Engineer: Which surface of the target does this minibinder cover?

Analyst: A proline-rich loop and the neighbouring strands and loops of a DUF1410 domain-containing protein from Ureaplasma urealyticum. Every structure and effect here is a model's prediction, plausible but unverified.

Engineer: The target sequence is: MDFENAPAPTPTPQPTPTPKKDEAVVSSVKFSEVNAQAKTAKVKLTFTLAVQLKDENKKSLKLTLTKDSETKEVDLVLSEDKLSATADLNELNEGTYKVTKLTLNGNEVSLNDEIKNKELKVEASKKPETGSTEGGSTEK

The starting binder is: SEEDGGYTEEEAIEQIFLQTRAIILLRRRIMRKKRNGEEVEDEDYIILGSKINYAIAIIRLLIRIRARAHQ

In silico complex, binder last:
Amino acid sequence: MDFENAPAPTPTPQPTPTPKKDEAVVSSVKFSEVNAQAKTAKVKLTFTLAVQLKDENKKSLKLTLTKDSETKEVDLVLSEDKLSATADLNELNEGTYKVTKLTLNGNEVSLNDEIKNKELKVEASKKPETGSTEGGSTEK
Amino acid sequence: SEEDGGYTEEEAIEQIFLQTRAIILLRRRIMRKKRNGEEVEDEDYIILGSKINYAIAIIRLLIRIRARAHQ
Repeated sequence: MDFENAPAPTPTPQPTPTPKKDEAVVSSVKFSEVNAQAKTAKVKLTFTLAVQLKDENKKSLKLTLTKDSETKEVDLVLSEDKLSATADLNELNEGTYKVTKLTLNGNEVSLNDEIKNKELKVEASKKPETGSTEGGSTEK
Repeated sequence: SEEDGGYTEEEAIEQIFLQTRAIILLRRRIMRKKRNGEEVEDEDYIILGSKINYAIAIIRLLIRIRARAHQ
């Protein structure tokens, strides 16, 4: 009657939720061209489904990055195929920024933990690696 | 309307077209990486699977919209 020793019944695949036009499904966030001296980087989001903006002439897709108490909000530019969006990041400080919010058509988009755990690490600006050493003053 | 995710029939058809194209292009990119000896990230396979699942969901949505239009 009972097969309690059978492998765990895993009912997968589970049905994908009904897609909603006003919600984005973010599949990745990638940072590139990180330049600590210029304090710049690029960010690209990709979407599982094409994003449809409510008003093409309004800045309807906004990304928020957070580092400690600093927040940066940028407007993303949606690609022609509507499956990705990009922005240039400026005035970055040394440290680690995390993705904390995405807003689409004035509504906050749910982001999974993988996306919220994506980090932009900005290294210390290059310093002169010579000339600061006091070696001539120290004899031991 | 809400059970249709806010899609009209035309929007669902367009989404299916865009999604199908995206799936084809991503699969071609993965195969090109393999052919060139480049490493394919596990994330690429996960994204491909998710796009396929959403394509199926949109097709089901379109079927529901069209069935309702014939009532």

Classify the effect on binding of swapping Tyr54 to Arg, in the binder's second helix.

Analyst: Decreased, by prediction. Tyr54 lies against the target's Thr16, Pro19, Val25, Thr48 and Leu49, while the arginine variant has no reliable pose. A flexible, charged chain probably suits this largely nonpolar patch poorly.

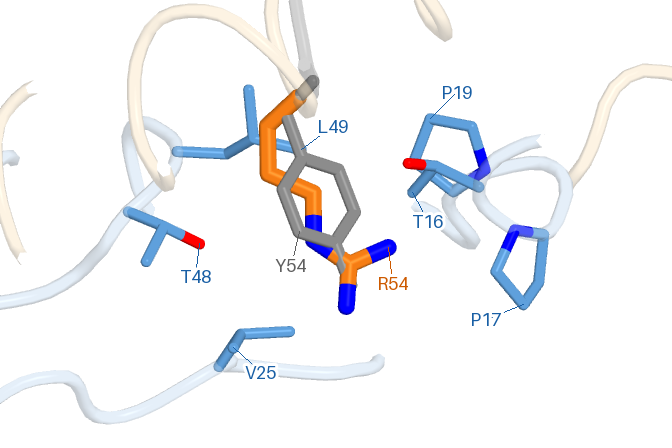
Tyr54 to Arg near target Pro19, Val25 and Leu49, with the old side chain gray, the new one orange and target residues blue. Dashes in these pictures mark polar contacts in a single prediction; the description keeps to bonds found in a majority of the models.

Engineer: Would swapping the binder's Asp4 to Ser bind less well than the current lead?

Analyst: No, about as well in the model. This loop aspartate only grazes target Pro19, and serine makes no lasting contact. Binder Tyr54 also loses its packing against target Thr48, apparently at little cost.

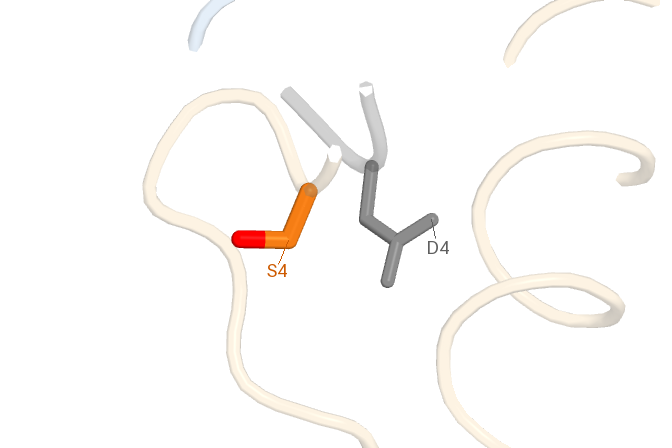
Asp4 to Ser, with no target residue close enough to draw.

Engineer: True or false: Glu3 to Ala, next door, weakens the binder.

Analyst: False; predicted binding barely shifts. Either residue just brushes target Thr18, so the charge seems dispensable.

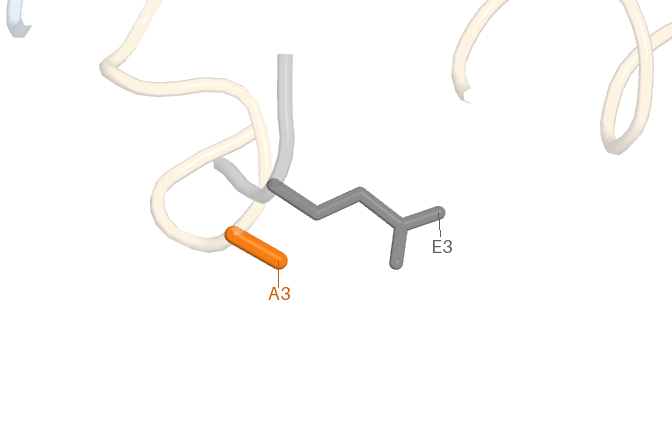
Glu3 to Ala, with no target residue within drawing range.

Engineer: How does Leu61 to Lys, in the binder's second helix, rank against the current lead?

Analyst: Far below it, as computed. Leucine only skims target Thr18 and Pro19, yet with lysine the model finds no dependable pose. Charge may be unwelcome beside the proline, though so light a contact hardly explains the size of the loss.

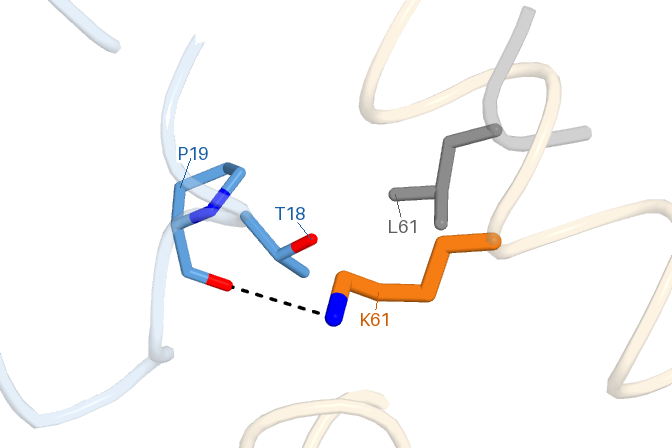
Leu61 to Lys beside target Thr18 and Pro19.

Engineer: Does binding rise after swapping the binder's Tyr54 to Phe?

Analyst: No, it is predicted to fall. Phenylalanine keeps the ring that meets target Pro19 and Leu49, but the docking becomes uncertain. That suggests the hydroxyl matters too, although the starting contacts show no hydrogen bond for it.

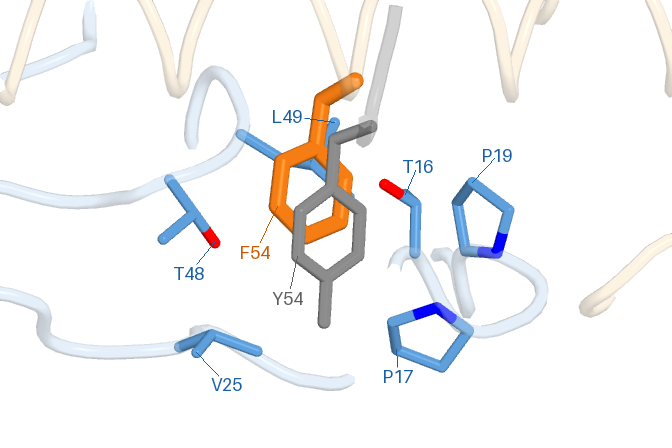
Tyr54 to Phe among target Thr16, Pro19, Val25 and Leu49.

Engineer: Would I regret ordering Gly6 to Asp, in the binder's opening loop?

Analyst: Probably; modelled binding gets worse. The glycine backbone hydrogen-bonds to target Lys21. Aspartate could in principle pair with that lysine, but no convincing pose emerges, perhaps because the loop needs glycine's flexibility.

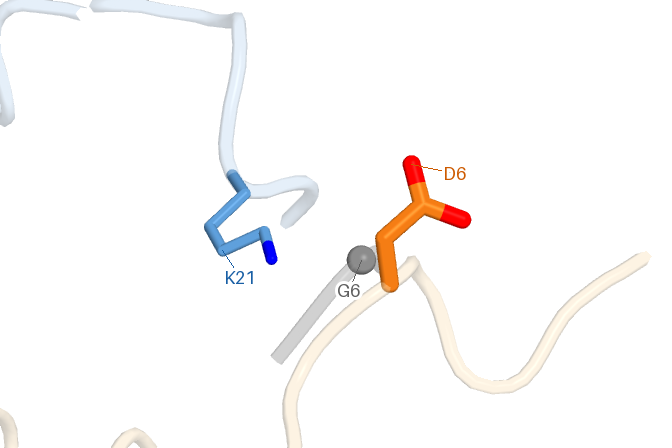
Gly6 to Asp beside target Lys21.

Engineer: Is binding increased, decreased or unchanged by the binder's Tyr54 to Asp?

Analyst: The prediction is decreased. The ring's packing around target Pro19 and Leu49 gives way to an uncertain pose. With arginine, phenylalanine and aspartate all behind tyrosine, the site seems to want both a ring and a polar tip.

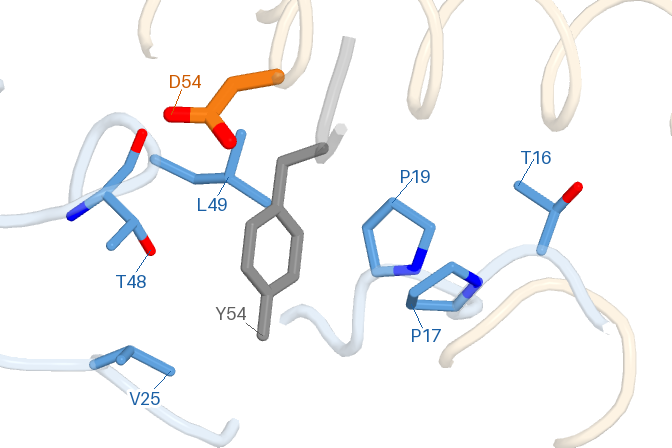
Tyr54 to Asp near target Pro19, Val25, Thr48 and Leu49.

Engineer: Would the binder's Gly5 to Asn variant bind less well than the current lead?

Analyst: Yes, less well, the model says. Gly5 hydrogen-bonds backbone to backbone with target Lys21, and the asparagine variant cannot be placed reliably. A side chain may disturb the loop shape that bond needs.

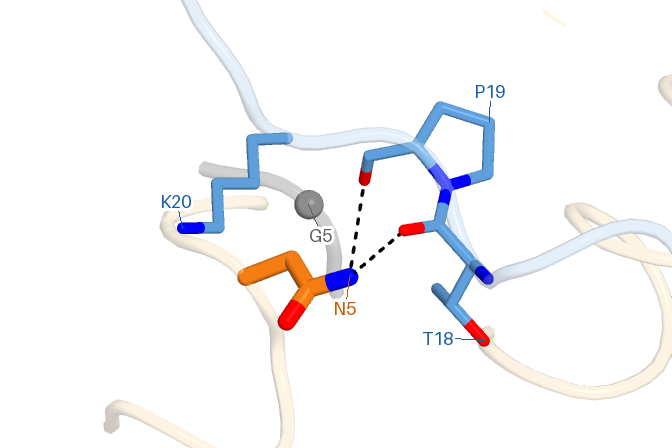
Gly5 to Asn near target Thr18, Pro19 and Lys20.

Engineer: True or false: Leu18 to Phe, in the binder's first helix, makes it weaker.

Analyst: True, it is predicted to become much weaker. Leucine rests against target Ala50, and phenylalanine leaves no trustworthy pose. The rigid ring is probably too bulky there.

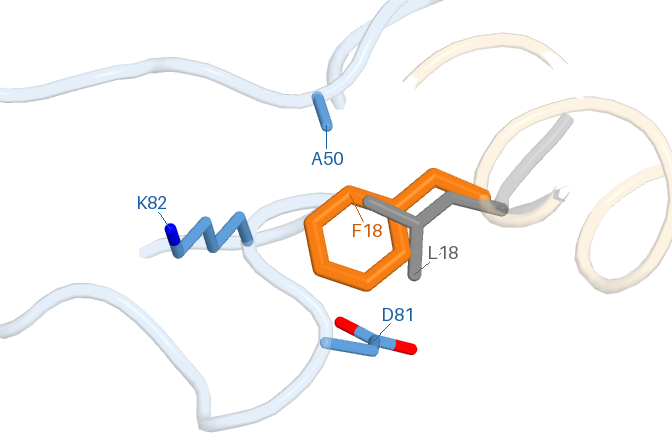
Leu18 to Phe, laid onto the earlier design's pose, near target Ala50, Asp81 and Lys82.

Engineer: Where does Ile58 to Leu, in the binder's second helix, rank?

Analyst: Above the current lead in the predictions, so it is carried forward. Both residues pack against target Pro19, so the contacts don't explain the gain. Leucine may fit the proline better, and it generally favors helices more than isoleucine does.

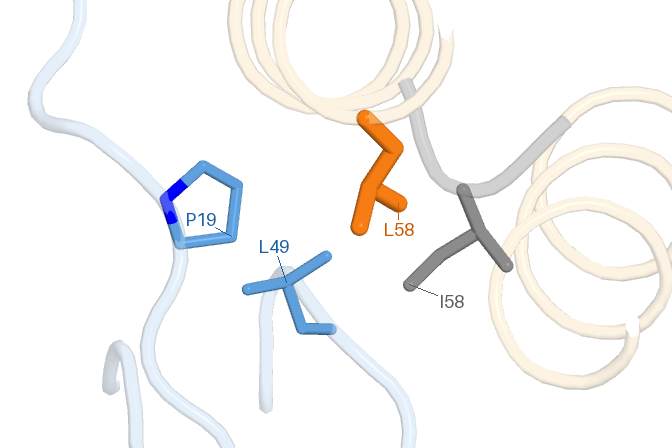
Ile58 to Leu beside target Pro19 and Leu49.

Engineer: Determine whether binding rises after Ile23 to Phe, in the binder's first helix.

Analyst: No, computed binding falls sharply. Neither residue holds a target contact, but the binder shifts. Its Leu18 gains packing with target Gln52 and Lys82, and its Gln19 bonds to the Ala50 backbone. Meanwhile, binder Gly6 loses its hydrogen bond to target Lys21, and binder Gln15 loses those to Ala50 and Gln52. The ring may act indirectly, by disturbing how the helices pack.

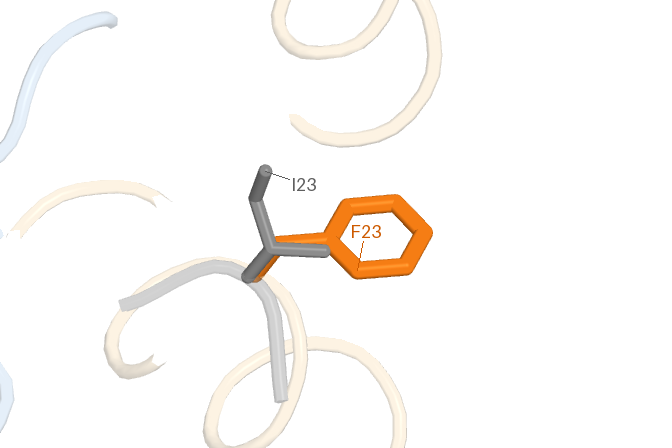
Ile23 to Phe, with the old binder laid onto the new pose and no target residue close enough to draw.

Engineer: Is Lys51 to Thr, in the binder's second helix, a swap I'd regret ordering?

Analyst: No, predicted binding improves greatly, and this becomes the current lead. Lysine packs against target Thr48 and hydrogen-bonds to the backbone of Phe47 and Thr48; threonine keeps just the Thr48 bond. The binder shifts, its Leu18 reaching target Gln52 and Lys82 and its Gln19 trading the Thr48 backbone for that of Ala50. The backbone bonds from binder Gly6 to target Lys21 and from binder Gln15 to Ala50 are lost.

The shorter side chain may let the helix seat better. Similar changes accompany Ile23 to Phe, though, so those contacts alone cannot explain the gain.

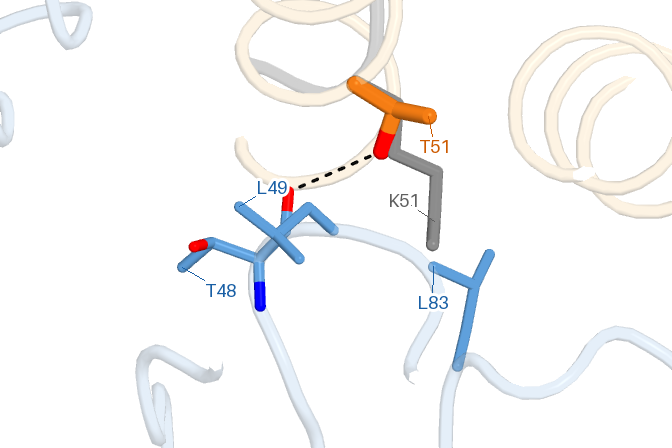
Lys51 to Thr near target Thr48, Leu49 and Leu83, with the old binder laid onto the new pose.

Engineer: Classify the effect of Glu43 to Ala, earlier in that helix.

Analyst: Predicted binding is greatly decreased. In the current lead, Glu43 hydrogen-bonds to target Ser27 and Ser28 and lies against Thr46. Alanine keeps none of this, and binder Ile47 loses touch with target Thr48. The carboxylate probably anchors this end of the helix to the strand's hydroxyls.

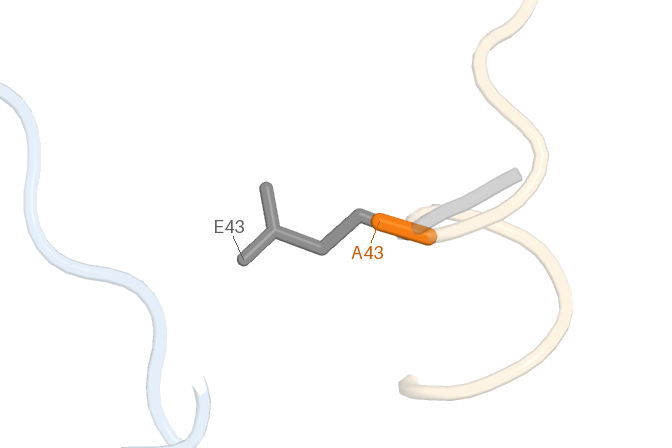
Glu43 to Ala, with the old binder laid onto the new pose and no target residue near enough to draw.

Engineer: Would the binder's Ile47 to Gln bind less well than the current lead?

Analyst: Yes, less well by prediction. Isoleucine packs against target Thr46, Phe47, Thr48 and Leu83, whereas glutamine hydrogen-bonds to the backbone of Phe47 and Leu83. Binder Glu43 gains a bond to target Thr46, but binder Arg21 loses its salt bridge to target Glu80, and binder Tyr54 its packing against Glu23. The new bonds apparently don't repay the lost nonpolar contact.

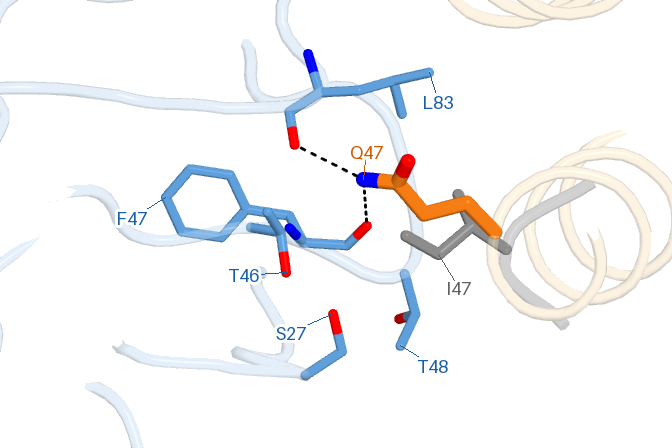
Ile47 to Gln among target Thr46, Phe47, Thr48 and Leu83.

Engineer: True or false: the binder's Asp42 to Val weakens binding.

Analyst: False; modelled binding hardly moves. Neither side chain, early in the second helix, engages the target steadily. Binder Glu43 gains a hydrogen bond to target Thr46 while binder Ile47 slips off Thr48.

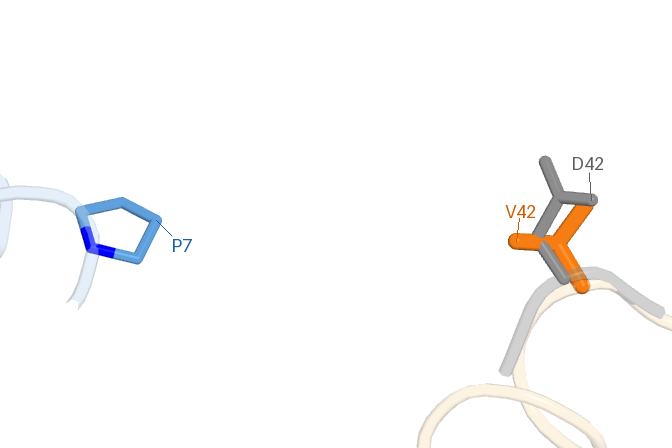
Asp42 to Val near target Pro7.

Engineer: How should the binder's Ile47 to Val be ranked?

Analyst: Level with the current lead, as predicted, so the lead stays. Of isoleucine's partners, valine keeps only target Leu83. Binder Glu43 gains a salt bridge to target Lys30, and binder Tyr54 loses packing with Glu23. Set beside glutamine, this suggests nonpolar contact with Leu83 matters more than size.

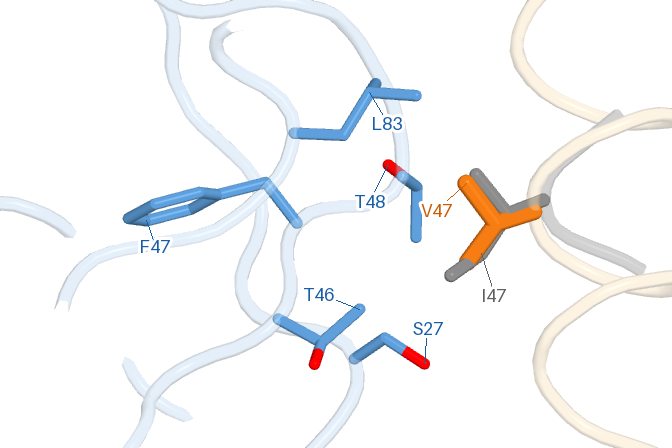
Ile47 to Val among target Thr46, Phe47, Thr48 and Leu83.

Engineer: Does binding rise after Ala22 to Leu, in the binder's first helix?

Analyst: No, it is expected to fall steeply. Alanine sits against target Leu83, and with leucine the model cannot settle on a pose. There is probably room for little more than a methyl group.

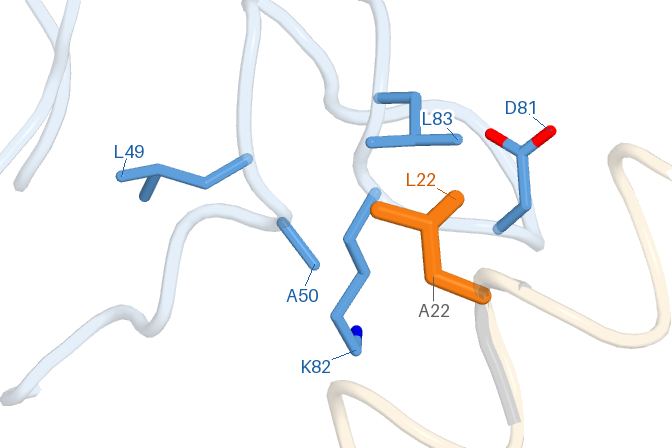
Ala22 to Leu, laid onto the earlier design's pose, near target Leu49, Ala50 and Leu83.

Engineer: Which design is best overall?

Analyst: The one carrying Ile58 to Leu and Lys51 to Thr, predicted to bind far better than the start, with a confidently modelled interface: SEEDGGYTEEEAIEQIFLQTRAIILLRRRIMRKKRNGEEVEDEDYIILGSTINYAIALIRLLIRIRARAHQ

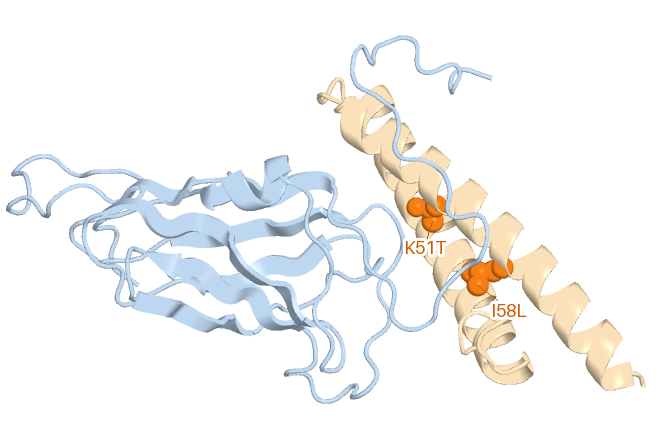
The final complex, target pale blue and binder pale orange, with side chains that differ from the start as orange spheres.

Engineer: What does this target want from a binder?

Analyst: The predictions favor nonpolar cover for target Pro19 from binder Leu58 and Leu61, alongside Tyr54, whose hydrogen bond to target Glu23 appears in the final model. Target Leu83 suits a small Ala22 and an isoleucine or valine at binder position 47, and target Ala50 suits Leu18.

Among polar contacts, they favor a short Thr51 bonding to the target's Thr48 backbone, Glu43 facing target Ser27 and Ser28, and glycines at binder positions 5 and 6, near target Lys21. Binder Arg21, Arg29 and Glu41 form salt bridges to target Glu80, Asp81 and Lys30, though no variant tests them directly.

Binder positions 3, 4 and 42 tolerate the swaps tried. The predictions argue against extra bulk at 18, 22 or 23, glutamine at 47, lysine at 61, and giving up Tyr54 or Glu43.